Client: Which surface of CcmA, a bacterial cell shape determination protein, does this nanobody cover?

Target: MKSESDLKIEKLLKKGVKIPNPESIEIGPEVDTNRISGDGVVIYSGCKIFGRSMLILQGSILGYEGPVTIESCQIGPHVELKGGFFRNAVFLKKSSMGSGANVREGTILEEESSGRPPRL

Starting nanobody: QVQLVESGGGSVQAGGSLRLSCAASGNTLSTYVTGWFRQAPGKEREGVAALMARFEVSYYADSVKGRFTVSLDNAKNTVYLQMNSLKPEDTALYYCAAVRNTRDIEGLPPSEYDYWGQGTQVTVSA

Co-folded model of the target and the binder:
Amino acid sequence: MKSESDLKIEKLLKKGVKIPNPESIEIGPEVDTNRISGDGVVIYSGCKIFGRSMLILQGSILGYEGPVTIESCQIGPHVELKGGFFRNAVFLKKSSMGSGANVREGTILEEESSGRPPRL
Amino acid sequence: QVQLVESGGGSVQAGGSLRLSCAASGNTLSTYVTGWFRQAPGKEREGVAALMARFEVSYYADSVKGRFTVSLDNAKNTVYLQMNSLKPEDTALYYCAAVRNTRDIEGLPPSEYDYWGQGTQVTVSA
Repeated sequence: MKSESDLKIEKLLKKGVKIPNPESIEIGPEVDTNRISGDGVVIYSGCKIFGRSMLILQGSILGYEGPVTIESCQIGPHVELKGGFFRNAVFLKKSSMGSGANVREGTILEEESSGRPPRL
Repeated sequence: QVQLVESGGGSVQAGGSLRLSCAASGNTLSTYVTGWFRQAPGKEREGVAALMARFEVSYYADSVKGRFTVSLDNAKNTVYLQMNSLKPEDTALYYCAAVRNTRDIEGLPPSEYDYWGQGTQVTVSA
């Protein structure tokens, strides 16, 4: 009766995620709903979310201007992905990407990865 | 594979302050969730604060909000718990813990943390 995606959407709604059009979004089987915050997160129509490493922190908004397809991204707090495709990327707090963006593996907005001090 | 060592515990009068340190070796804490836990005699171990430093996200138990602050010094690879306006009920053995799990840190239970320090005692006298 209910798909695995539908069950995950139900969990997200119960924890406070705002999903204006729940029947229009897709949540992949490996996505852990415990890694998606229920505080201030909004997922607009047509968004598709995949990957077990997917992380969405509080206040982040997906798909306000158009559908977002996102896979294995780590989304910091108050990030806005207005539309497009994002894969294997890290978005630090309050970053924003306009609609139609295509972000793939190797794109990062982070300073805090395990790097050495400035080059010698 | 990170090793954690707490320090800074001790005795203080109610209303006083202490700063606990959790020094890490083996890996940088900036890619970890670091949590502070405490256990008082006769009580269950409880989460006090947590920090996901990469994203500048912190969490505090209701009993300590406004009084405790968690922070990371990247250069020293050390997490601090600044404890102000201490009360006798804050008396406990305090533990530092860490995990690479980047899930939402609100209410993250002790079983989700992989690495633990040995604990440091905080005693607050009336």

Consultant: It covers a patch of strands and loops. Binder F55 in CDR2 lies against target L57, Q74, G76, P77, V90 and L92, while CDR3 reaches target N34 and R35. Numbering runs sequentially along each chain, without an antibody scheme. All structures and binding effects here are computed, so however reasonable they seem, none is a measurement.

Client: The first trial is A53V+E56Y in CDR2, with T102N in CDR3. What happens?

Consultant: Binding shows a predicted loss. Originally, binder A53 has no steady contact, T102 grazes the target, and E56 forms a salt bridge with target K93. Tyrosine cannot supply that charge, but the variant has no reliable pose, so the cause is uncertain.

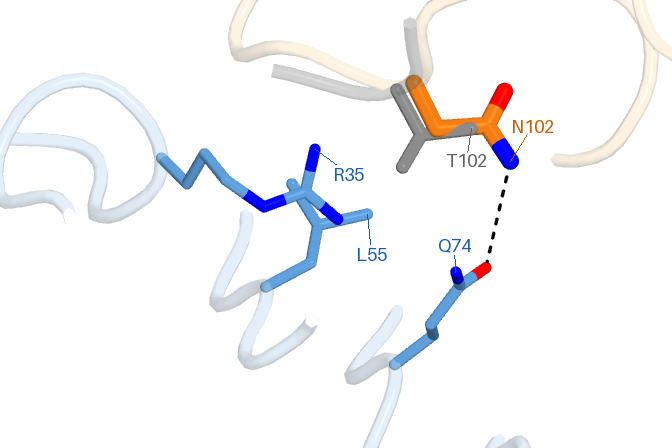
T102N beside target R35, L55 and Q74, with the old side chain gray, the new one orange and target residues blue. In every panel, a dashed line is a polar contact in that particular model; the description keeps to bonds found in a majority of the models.

Client: What about F55P+T102S+D104L?

Consultant: This is a predicted loss, again without a dependable pose. Binder T102 and D104 make only glancing contacts, whereas F55 has the broadest of all. Replacing its aromatic ring with a small, backbone-constraining proline is the likeliest cause, though it is not tested alone.

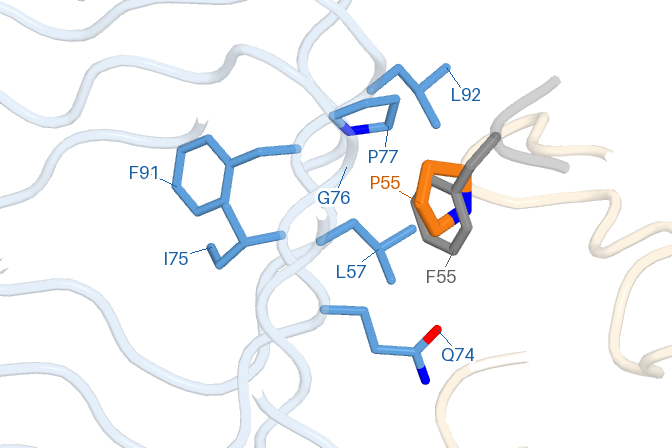
F55P beside target L57, Q74, P77 and L92.

Client: And S30I+E56L+N101S, one substitution in each CDR?

Consultant: A loss is predicted. Binder S30 has no steady contact and N101 only brushes target R35, while leucine at 56 gives up the charge facing target K93. The binding mode is unresolved, so new contacts cannot be described.

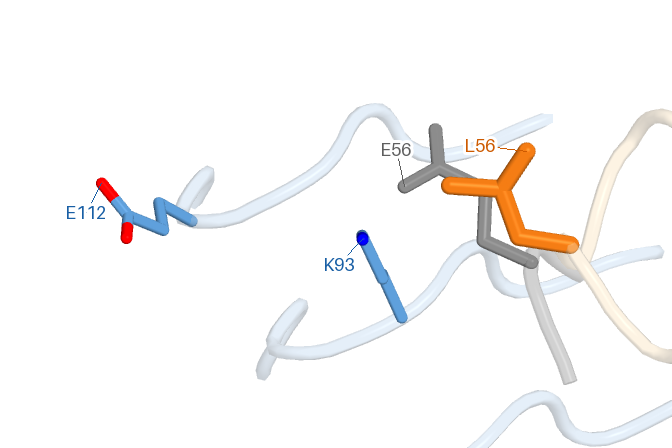
E56L near target K93 and E112.

Client: How does E56Q+N101G+R103Y fare?

Consultant: It gives a predicted loss, with no trustworthy placement. Binder R103 originally rests against target N34 and R35, and tyrosine may fit there differently. Glutamine keeps the shape of binder E56 without its charge. The E56 variants all suggest that this charge matters, but each carries other substitutions.

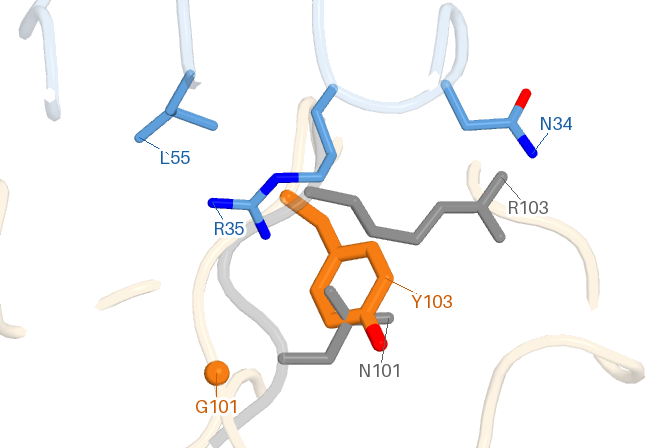
R103Y and N101G near target N34, R35 and L55.

Client: What does V33T do in CDR1?

Consultant: It brings a predicted gain and joins the parent sequence. Neither valine nor threonine steadily touches the target, but the pose shifts and binder I105 gains packing against target L55 and L57. The effect seems indirect, perhaps because a polar side chain of similar size changes how the loops settle.

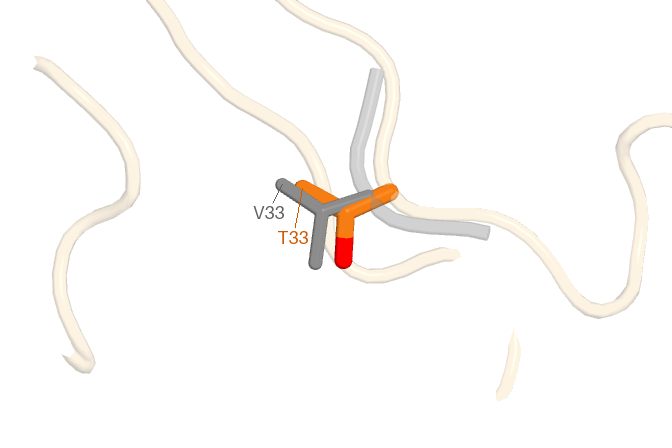
V33T, with no target residue close enough to be drawn.

Client: Next comes R54L+T102L+I105L.

Consultant: The predicted gain is large, and all three carry forward. Binder R54 only skims target V90 and L92, whereas leucine packs against L92, a sensible pairing of nonpolar side chains. Binder L105 keeps the isoleucine's packing on target R35, I36, S37 and L57, but loses target L55 and a backbone hydrogen bond with target N34. Position 102 loses its backbone hydrogen bond to target R35. The better match at 54 may outweigh these changes, though no substitution is isolated.

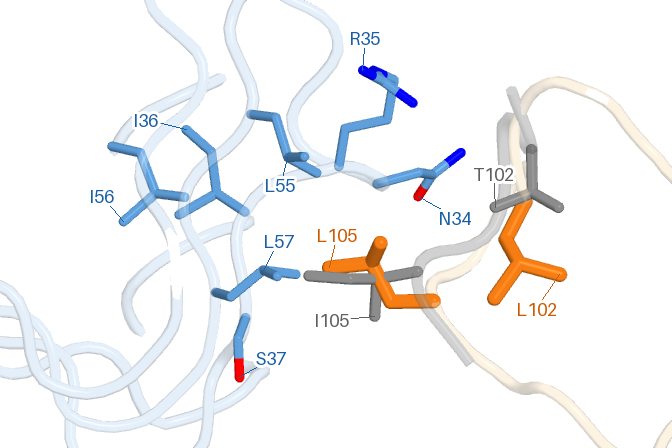
I105L and T102L near target N34, R35, I36, S37 and L57.

Client: What of N101D+D104E+P109K, all in CDR3?

Consultant: Together they yield a predicted gain and enter the parent sequence. Binder 101 loses its faint contact with target R35, 104 exchanges a hydrogen bond to target N34 for packing, and 109 has no steady contact either way. Binder L105, however, recovers its backbone hydrogen bond with N34. Removing proline or lengthening the acid might let the loop seat better.

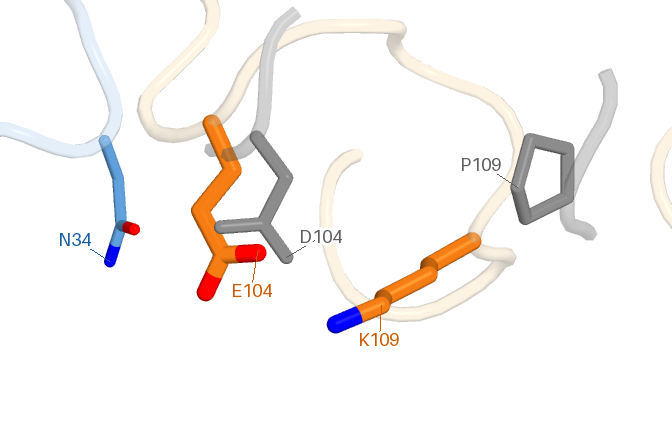
D104E and P109K, with target N34.

Client: And L102F alone?

Consultant: That produces a large predicted loss. Binder L102 bonds to target R35 through its backbone in the current parent sequence; phenylalanine keeps this bond and adds packing on target L55. Binder D101 and E104 even gain salt bridges with target R35 and K15, respectively. But binder E104 and L105 lose their hold on target N34, and L105 stops packing on R35. The bulky ring may displace the loop at a cost the new contacts cannot repay.

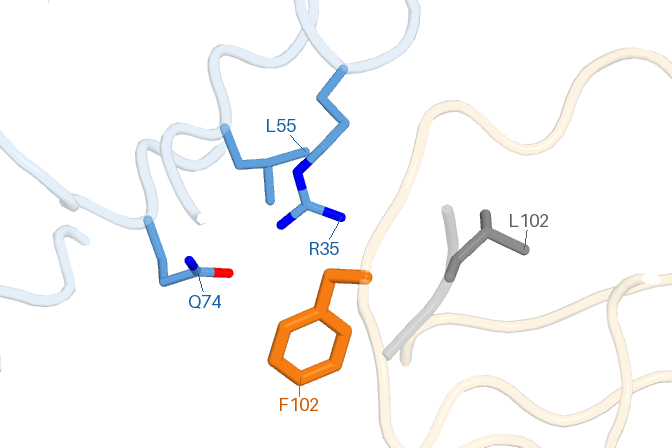
L102F beside target R35, L55 and Q74.

Client: How about L54F+Y59T+E104N?

Consultant: Here the prediction is a large loss. Phenylalanine at binder 54 adds target V90 to the L92 contact, position 59 loses its light touch on target L57 and Q58, and 104 still packs on target N34. Meanwhile, binder E56 stops packing on target K93 and sits near target E111. Repulsion between those acids could contribute.

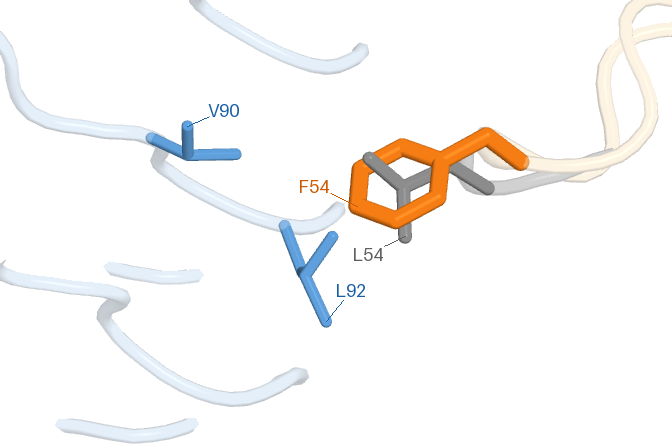
L54F beside target V90 and L92.

Client: What does Y59R do by itself?

Consultant: The outcome is a predicted loss. Binder Y59 grazes target L57 and Q58, and arginine grazes only Q58. A ring may suit the neighboring leucine better than a charge does, but such faint contacts explain little.

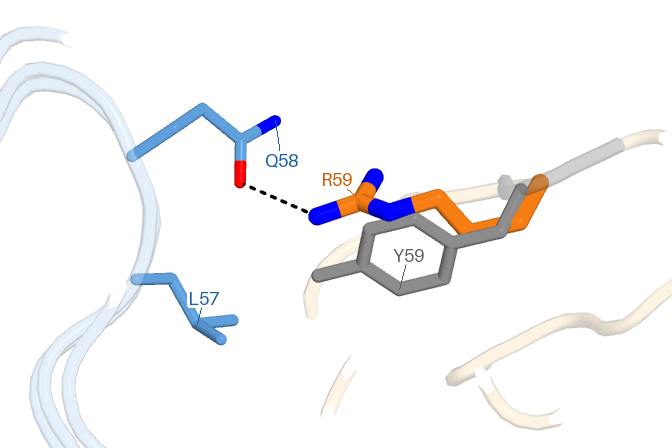
Y59R near target L57 and Q58.

Client: And L105D?

Consultant: A large loss is predicted. Binder L105 packs on target R35, I36, S37 and L57 and bonds to the N34 backbone, while aspartate merely brushes N34. A short, charged side chain is probably ill suited beside isoleucine and leucine. Binder L102 and E104 pick up some packing, but E56 stops packing on target K93.

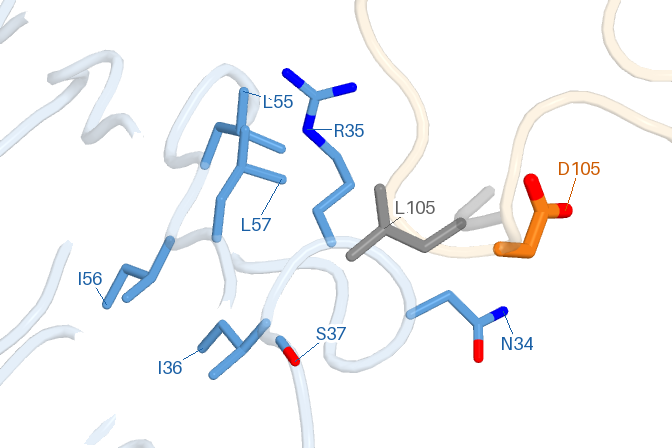
L105D among target N34, R35, I36, S37 and L57.

Client: What follows from R103G+E104H+L105I?

Consultant: They amount to a predicted loss. Binder 103 stays peripheral, and histidine at 104 adds a hydrogen bond to target N34. Isoleucine at 105 keeps the backbone bond but loses target I36, and binder E56 loses its packing on target K93. Isoleucine branches nearer the backbone than leucine and may fill this spot less well, although glycine could also loosen the loop.

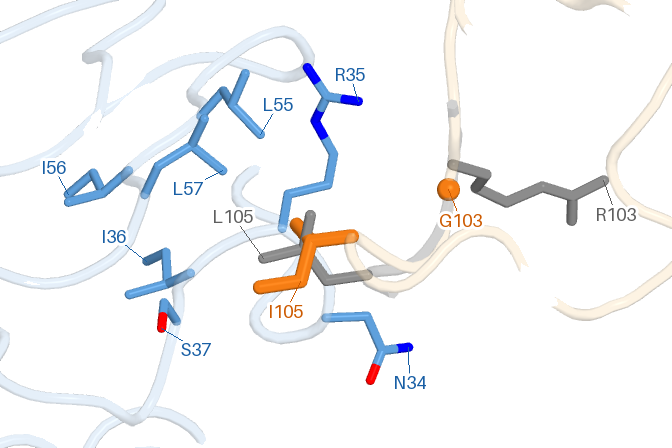
L105I and R103G near target N34, R35, I36 and L57.

Client: And L54I+E104H+L105I?

Consultant: This combination suffers a large predicted loss. Binder H104 again bonds to target N34, but I105 loses both target I36 and the backbone bond with N34. Isoleucine at binder 54 hardly reaches target L92. Shape therefore seems to matter at 54 and 105 as well as hydrophobicity, though the effects cannot be separated.

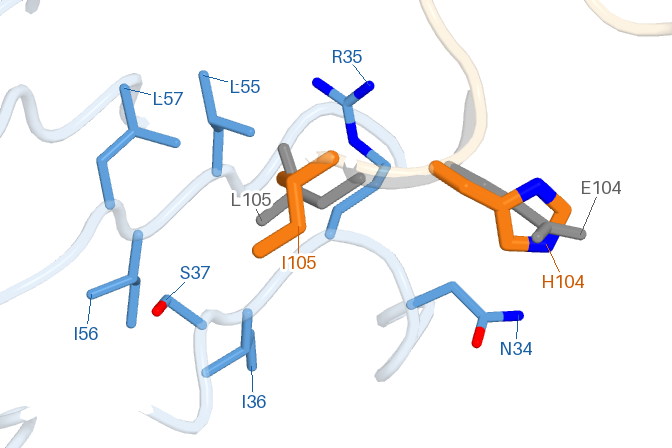
L105I and E104H near target N34, R35, I36 and L57.

Client: What happens with F55R+Y59F+L102E?

Consultant: The result is a large predicted loss, and no reliable pose emerges. In the parent sequence, binder F55 also reaches target L55, Y59 is peripheral, and L102 bonds to target R35. Arginine at 55 would put a charge on a mostly nonpolar patch, a plausible but unisolated cause.

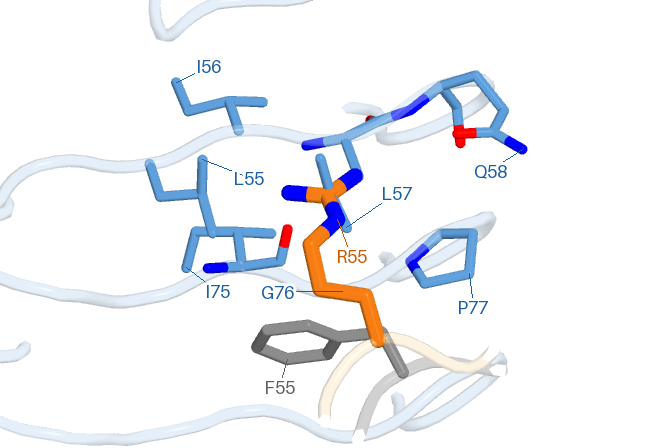
F55R, with the variant laid onto the earlier design's pose, near target L55, L57, G76 and P77.

Client: How does Y59Q+R103K+E104Y compare?

Consultant: It comes out as a large predicted loss. Binder 59 loses its faint contacts, and lysine at 103 brushes target R35 but no longer D32. Tyrosine at 104 packs on target L57 instead of N34, and binder L105 loses its backbone bond with N34. As with L102F, an added ring may pull CDR3 out of position.

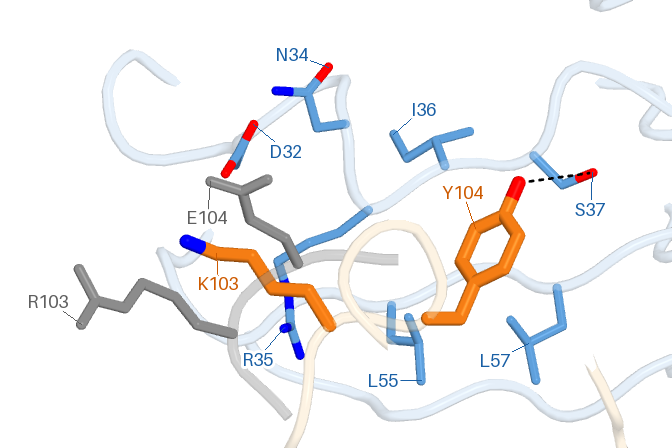
E104Y and R103K, with the old binder laid onto the new pose, near target D32, N34, R35 and L57.

Client: Which design is best overall?

Consultant: The one carrying V33T+R54L+N101D+T102L+D104E+I105L+P109K. It shows a large predicted gain over the start, and its interface is modelled with confidence.

Final nanobody: QVQLVESGGGSVQAGGSLRLSCAASGNTLSTYTTGWFRQAPGKEREGVAALMALFEVSYYADSVKGRFTVSLDNAKNTVYLQMNSLKPEDTALYYCAAVRDLRELEGLKPSEYDYWGQGTQVTVSA

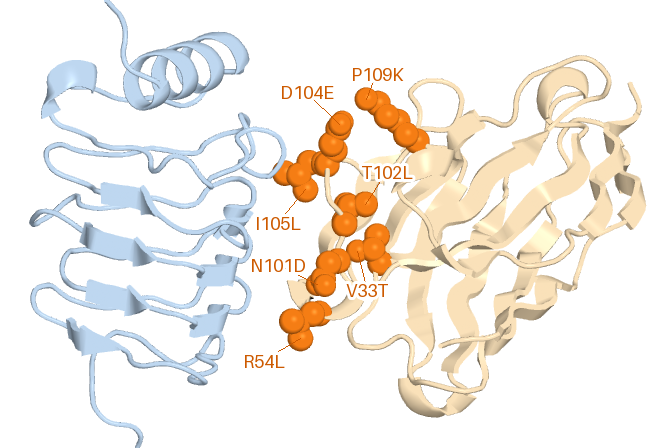
The whole final complex, with the target pale blue, the binder pale orange and side chains that differ from the start as orange spheres.

Client: So what does this target want from a binder?

Consultant: In CDR2, the predictions favor an aromatic ring at binder 55 over the patch around target L57, P77 and V90, leucine at 54 against target L92, and an acid at 56 facing target K93. Binder M52 and V57 add nonpolar packing on target L57 and P77, respectively. In CDR3, they favor leucine at 105 against target I36 and L57, glutamate at 104 beside target N34, and backbone hydrogen bonds from binder 102 and 105 to target R35 and N34. Threonine at binder 33 appears to help indirectly.

They disfavor aspartate at binder 105, phenylalanine at 102 and arginine at 59. Less certainly, since these come in combinations, they argue against replacing binder F55 or E56, isoleucine at 54 or 105, and a ring at 104. Extra contacts are not expected to pay off when they unseat the existing ones.